Side-chain substitutions in a minibinder against a thiamine phosphate synthase/TenI domain

A leucine, set beside a histidine and one helical turn beyond a glutamate, was the most distinctive residue of the site examined here. It belonged to a thiamine phosphate synthase/TenI domain-containing protein from Campylobacterota, the target of an 81-residue minibinder. All structures and effects described here were predicted, and none rests on a binding measurement.

The target sequence was: MIAYAITDSFRDFQWIAQKANWIVYRDKTTPHYAHNAQRFVHESRNYPFDKVLLHGDYHLAYQLGAKGVHLTSSQIEQIPKAKALGLFVVASTHTQQEALQAQRLGVDTLTYSPIFDTPNKGKPIGLKALQELRDLIDTPIIALGGIVTEVQIEACILHGANGFASIRYFAPS

The starting binder sequence was: MELTKQEKKDKLFFLFLKEFLKLNKEKGKWPNFADVELSTPEGIKKIAEKVIELRKNDPEFVKKLKELAKKYIKEMKEVEK

This is the structural model for those sequences.
């Protein structure tokens, strides 16, 4: 199962690595993303993550030797450019149309969100929509959005996800 | 602090799903579970019924799944009391 940590932290790698096998550096507010991303990629090498990703900036991910990039839903058309650099590509998707487009463009994995209630994200798409997407595509699906309990994780797997992503599930208590 | 009633039901449902997914590792034909109510005895029963219908030609599997579902349904109903 893919256990995908989304974080802006450099202090929690030991904690996160106990629970996650994938990790992405995501910080929409820092003016210093490139500098911090260099530190994130360097320091994460001390831990047994299978995938270390950067968010959005696939040129930076290539430059820094990250395994891959996690593209936003507005970047789905950029999947072929990121893959041409040899990066592993995750894309955020929120609709069947976006997921089908990402698959056609050769994405390695996609997130489908928000599955559960997530602040400031509008109405959740729900577990039914997750299973409907599983039936439509062959691309591995990471469930995302409001996943904070083990029962939610297993419910996503039951409904066809190949793994899950979360901020709060991997955050220290 | 002690777990709430809802937290106890969530834990029992998680444990059921974990054991169920170990029992049922097969891919391919998979029931639609969209109508399953999470963390309820009815949800457990519905998961078991859907899978038993697909696997009814495997009586050892059907027996194991029925026993698993009955165990967690009973325990969850005790929490609801």
């Amino acid at each position: 199962m893919i256990a995908y940590a989304i974080t802006d932290s450099f202090r929690d790698f030991q904690w996160i690595a106990q629970k996650a096998n994938w990790i992405v550096y995501r910080d929409k507010t820092t003016p210093h993303y490139a500098h911090n991303a260099q530190r994130f990629v360097h320091e994460s090498r001390n831990y047994p993550f299978d995938k270390v990703l950067l968010h959005g900036d696939y040129h930076l991910a290539y430059q820094l030797g990250a395994k891959g990039v996690h593209l936003t839903s507005s970047q789905i058309e950029q999947i072929p450019k990121a893959k041409a650099l040899g990066l592993f590509v995750v894309a955020s998707t929120h609709t069947q149309q976006e997921a089908l487009q990402a698959q056609r463009l050769g994405v390695d994995t996609l997130t489908y969100s928000p599955i559960f209630d997530t602040p400031n994200k509008g109405k959740p798409i729900g577990l039914k929509a997750l299973q409907e997407l599983r039936d439509l595509i062959d691309t591995p699906i990471i469930a995302l959005g409001g996943i904070v309990t083990e029962v939610q994780i297993e419910a996503c797997i039951l409904h066809g996800a190949n793994g899950f992503a979360s901020i709060r599930y991997f955050a220290p208590s | 602090m002690e777990l709430t009633k809802q937290e106890k039901k969530d834990k029992l449902f998680f444990l059921f799903l974990k054991e169920f997914l170990k029992l049922n590792k097969e891919k391919g034909k998979w029931p639609n579970f969209a109508d399953v109510e999470l963390s309820t005895p009815e949800g457990i029963k519905k998961i078991a019924e859907k899978v038993i219908e697909l696997r009814k030609n495997d009586p050892e599997f059907v027996k194991k799944l029925k026993e698993l579902a009955k165990k967690y349904i009973k325990e969850m109903k005790e929490v609801e009391k």

The starting design had no reliable placement on the target. Each variant was made from, and compared with, the best design so far.

Asp10Ser/Leu17Lys, in the binder's first helix, was inferior by the score and was discarded. It removed an acid and exchanged a hydrophobic side chain for a charged one, but with neither design reliably placed, contacts could not explain the decline.

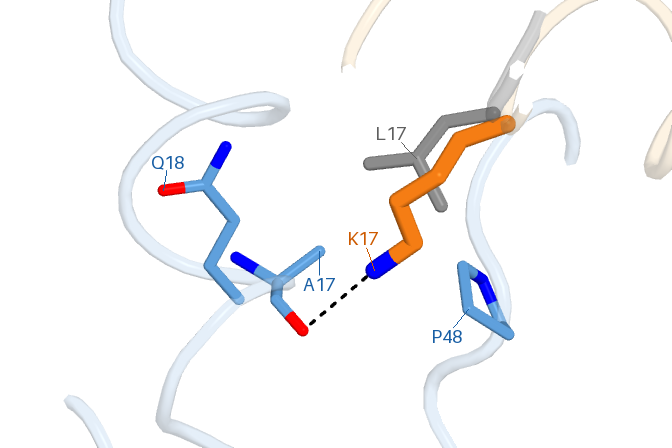
Leu17Lys near target Ala17, Gln18 and Pro48, with the earlier binder overlaid on the new pose, the old side chain gray, the new one orange and target residues blue. Dashes in these pictures mark polar contacts in a single prediction; the text follows the consensus of the predictions, so the two can differ.

Ala34Ile, in the binder's loop, was predicted to be neutral. The larger side chain left the placement uncertain, and the starting design was retained.

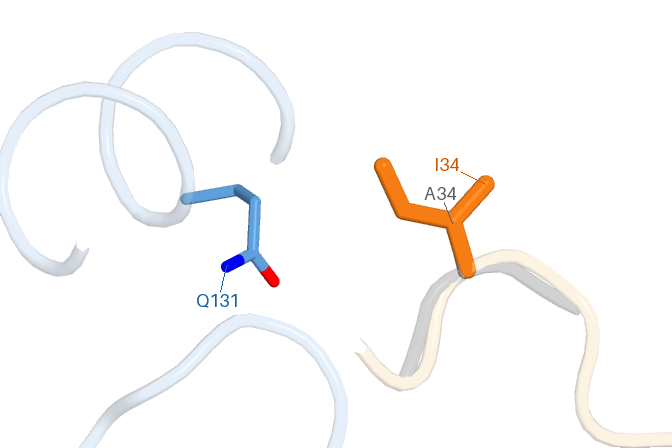
Ala34Ile near target Gln131, with the earlier binder overlaid on the new pose.

With Asn32Arg, in the same loop, predicted affinity increased. The binder now took up a defined position, in which Arg32 lay against target Gln131 and formed a salt bridge with target Asp135. Arginine's length and positive charge probably supplied an anchor that asparagine could not. This became the best design so far.

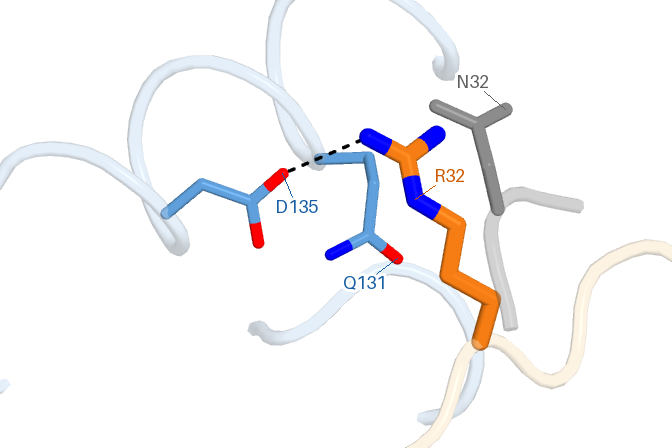
Asn32Arg with target Gln131 and Asp135.

Lys18Glu/Ala34Asp was superior by the score and was carried forward. In the first helix, Lys18 had rested against target Met1, which Glu18 only grazed. Ala34 had brushed target His159, and Asp34 brushed Leu158 as well. Elsewhere, binder Asp10 gained packing against target Val151, and binder Leu38 against Glu154 and Ala155, while binder Lys27 left target Asp138 and Pro140. The benefit may have come from this closer seating, but could not be assigned to either substitution.

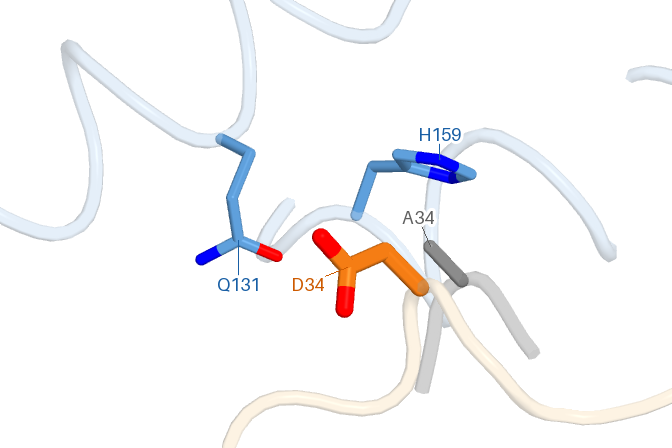
Ala34Asp with target Gln131 and His159.

Glu18Ser/Phe33Trp/Asp34Ala was predicted to be strongly deleterious. Loop residue Phe33 had packed against target Leu158, while the other two residues had made only glancing contacts, and the variant could no longer be placed reliably. Tryptophan may have been too bulky there, although its effect was not isolated.

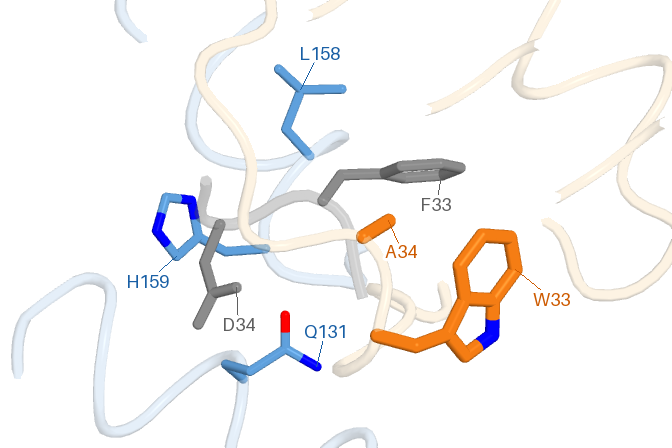
Phe33Trp/Asp34Ala overlaid on the earlier pose, with target Gln131, Leu158 and His159.

For Asp34Ile/Asp35Glu, predicted affinity decreased sharply, and the binding mode became uncertain. Asp34 had only skimmed target Leu158 and His159, and Asp35 had lacked any steady partner, so contacts explained little. Aspartates often stabilize turns by hydrogen bonding to nearby backbone, and the loop's shape may have suffered.

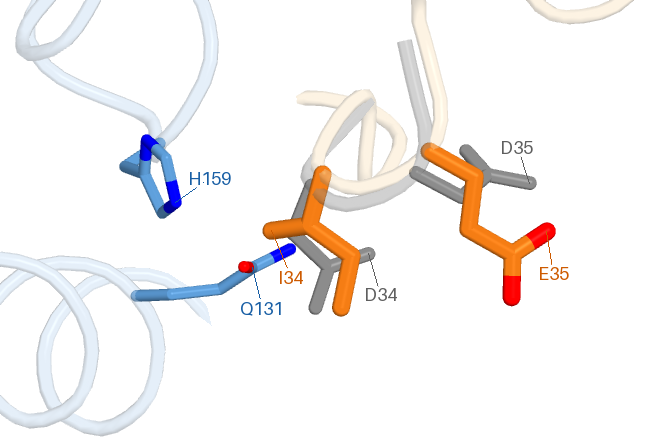
Asp34Ile/Asp35Glu with target Gln131 and His159.

Phe14Met/Phe33Ser proved inferior by the score, and the binder docked differently. Phe14, in the first helix, had lain against target Met1, Glu150 and Ile153, whereas Met14 met Phe116, Val151, Gln152 and Ala155. Ser33 traded the ring's packing on target Leu158 for faint contacts with Gln131, Leu158, His159 and Gly160. Losing that hydrophobic cover was a plausible cost, though either substitution could have been responsible.

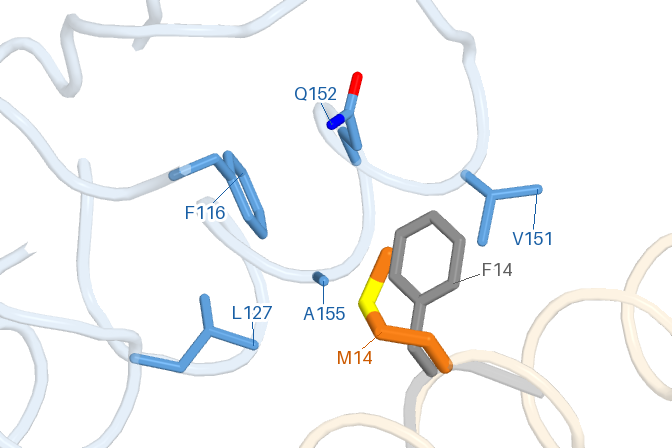
Phe14Met with target Phe116, Leu127, Val151, Gln152 and Ala155, the earlier binder overlaid on the new pose.

Asp10Tyr/Phe13Leu/Asp34Asn greatly decreased predicted affinity and left no dependable pose. Binder Asp10 had packed against target Val151, close to the like charge of Glu154, and binder Phe13 had covered Glu154 and Leu158. Any relief of repulsion was apparently outweighed by added bulk at position 10, loss of the ring at 13 or loss of the lightly contacting acid at 34.

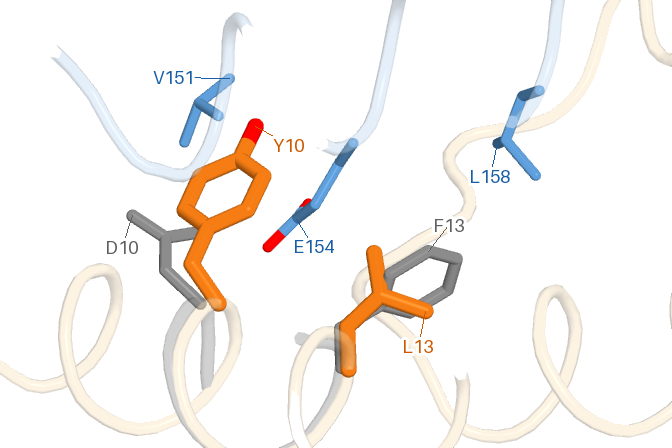
Asp10Tyr/Phe13Leu overlaid on the earlier pose, with target Val151, Glu154 and Leu158.

Lys11Glu, in the first helix, was predicted to be deleterious. Lys11 had formed a salt bridge with target Glu150, whereas Glu11 found no lasting partner. Binder Asp10, Val36 and Leu38 also lost their packing on target Val151, Leu158 and Glu154, respectively, although binder Trp30 gained contact with Arg134. Reversing a charge beside this acidic patch probably loosened the surrounding interface.

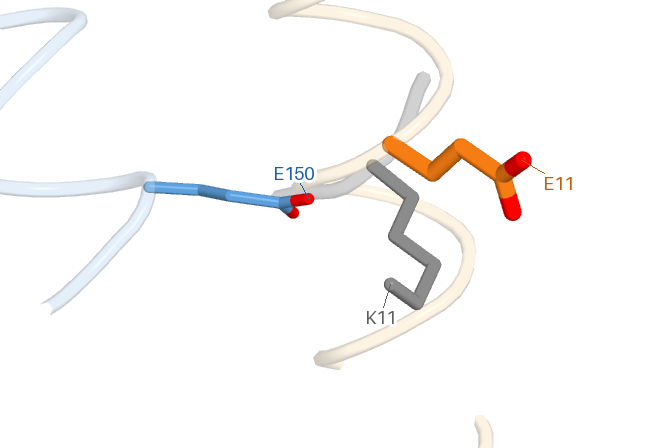
Lys11Glu with target Glu150.

Lys45Glu, in the second helix, left predicted affinity essentially unchanged and was not adopted. Neither side chain engaged the target, which probably explained why this charge reversal was tolerated. Binder Asp10 no longer lay close to target Glu154, without evident benefit.

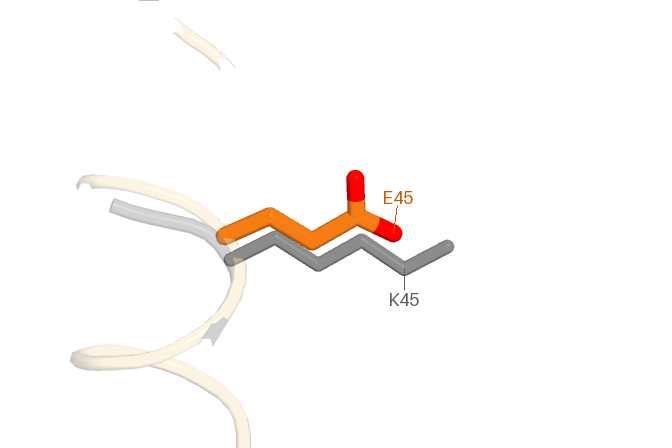
Lys45Glu, with no target residue near enough to be drawn.

Asp34Ser/Ile47Trp was far inferior by the score. Ile47, in the second helix, had packed against target Leu158, which Asp34 also touched lightly, and the variant had no well-defined position. Tryptophan may have crowded that contact, but the removal of Asp34 offered a competing explanation.

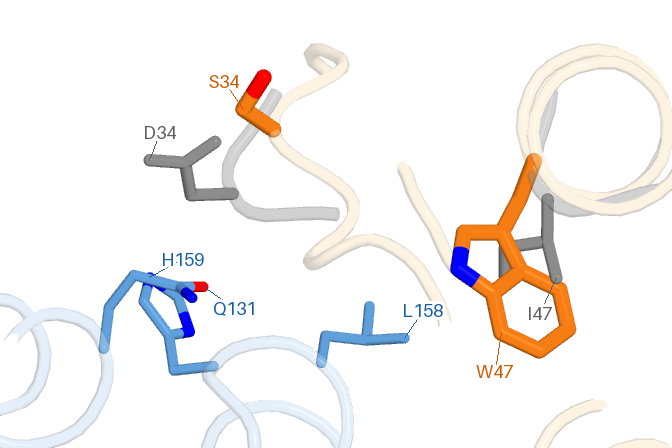
Asp34Ser/Ile47Trp overlaid on the earlier pose, with target Gln131, Leu158 and His159.

With Phe14Ala/Trp30Asn, predicted affinity increased greatly, giving a new best design so far. Ala14 sat against target Glu150 and Val151, replacing the phenylalanine's contacts with Met1, Glu150 and Ile153. In the loop, Trp30 had grazed target Ile157 and Gly160, and Asn30 grazed Leu158. The pose shifted, so that binder Phe13 moved from target Glu154 and Leu158 to Val151, binder Phe20 and Leu21 closed onto Leu158, and binder Asp10 drew away from Glu154. Removing two large rings may have let the first helix settle more snugly, although their separate contributions were unknown.

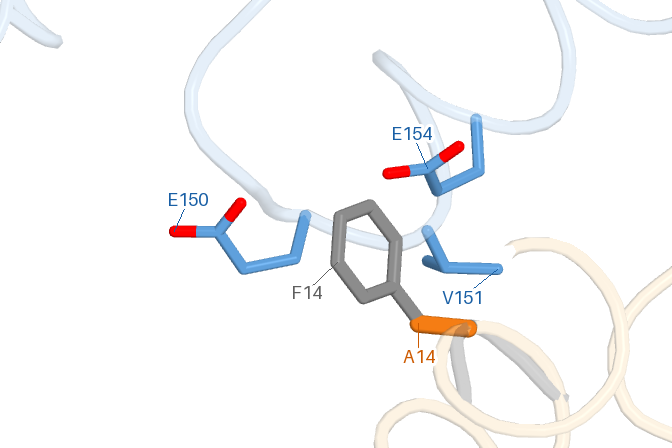
Phe14Ala with target Glu150, Val151 and Glu154, the earlier binder overlaid on the new pose.

Phe13Asn/Leu17Met was predicted to be highly deleterious. Binder Phe13 had covered target Val151, and binder Leu17 had spanned Glu154, Ala155 and Leu158, but no reliable placement survived their replacement. A polar amide and a more flexible chain together probably disrupted the hydrophobic face of the first helix.

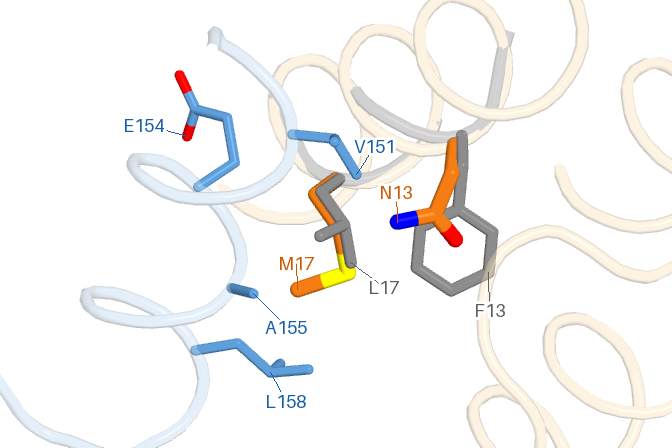
Phe13Asn/Leu17Met overlaid on the earlier pose, with target Val151, Glu154, Ala155 and Leu158.

Glu18Lys/Lys45Glu/Leu54Lys was predicted to be beneficial, and all three substitutions were kept. Glu18 had only brushed target Glu154, whereas the restored lysine packed against it and formed a salt bridge with Glu150. Positions 45 and 54, in the second helix, had no steady target contact before or after. Lys18 was thus the likeliest contributor, though it was not tested alone. In an earlier pose it had faced target Met1, which suggested that its value depended on how the helix was seated.

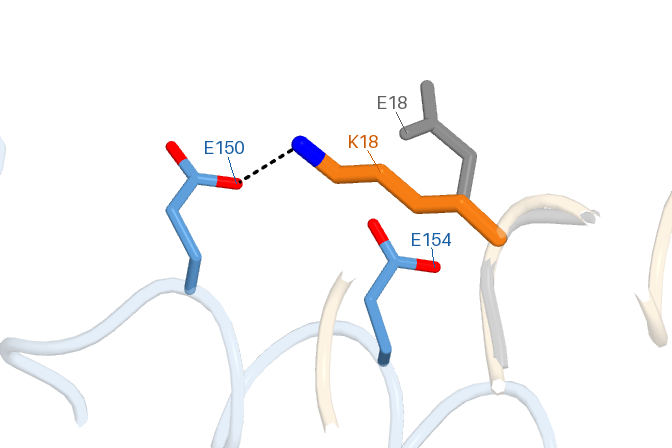
Glu18Lys with target Glu150 and Glu154.

Ala14Ser/Leu38Ala/Ile47Gln brought a large decrease in predicted affinity. Binder Ala14 had packed against target Glu150 and Val151, Leu38 against target Ala155, and Ile47 against target Leu158, whereas the variant could not be docked with confidence. Each substitution made a nonpolar contact residue smaller or more polar, and any of them could have contributed.

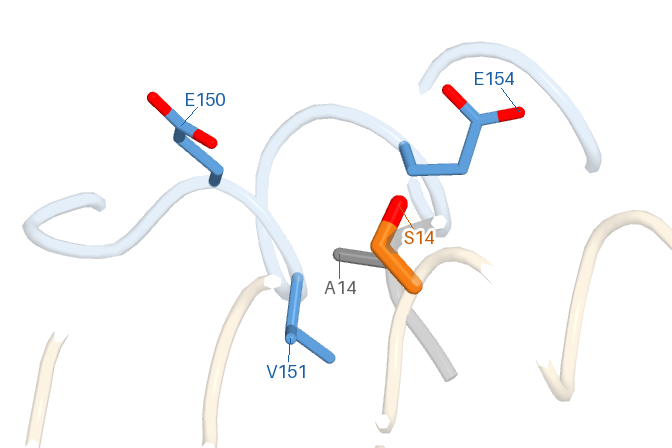
Ala14Ser with target Glu150, Val151 and Glu154.

The best design overall was therefore the one produced by Glu18Lys/Lys45Glu/Leu54Lys. It was far superior to the start by the score and had a confidently predicted interface. Since position 18 had reverted to lysine, its net substitutions were Phe14Ala/Trp30Asn/Asn32Arg/Ala34Asp/Lys45Glu/Leu54Lys.

Its sequence was: MELTKQEKKDKLFALFLKEFLKLNKEKGKNPRFDDVELSTPEGIEKIAEKVIEKRKNDPEFVKKLKELAKKYIKEMKEVEK

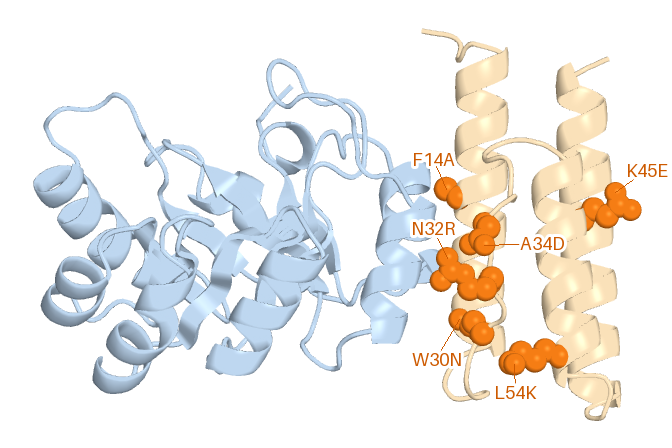
The final complex, with the target pale blue, the binder pale orange and side chains that differ from the start shown as orange spheres.

Taken together, the predictions favored a binder that surrounded target Leu158 with hydrophobic side chains, supplied here by Leu17, Phe20, Leu21, Phe33 and Ile47. Binder Leu38 extended this surface to target Ala155, while binder Asp10, Phe13 and a small Ala14 met target Val151. The acidic edge formed by target Glu150 and Glu154 appeared to suit a lysine on the first helix, with Lys11 making the salt bridge in an earlier pose and Lys18 in the final one.

In the loop, the predictions favored Arg32, which paired with target Asp135 and hydrogen bonded to the backbone of target Lys128 and Gln131. Backbone hydrogen bonds also linked binder Pro31 and Phe33 to target Gln131, and Phe33 to target His159. Binder Asp34, which finally rested on target Lys128, seemed worth preserving, since every variant that replaced it fared far worse, although each carried other substitutions. The predictions disfavored an acid facing target Glu150, as well as combinations that put tryptophan or polar residues at binder positions 33 and 47 or took the aromatic ring from position 13.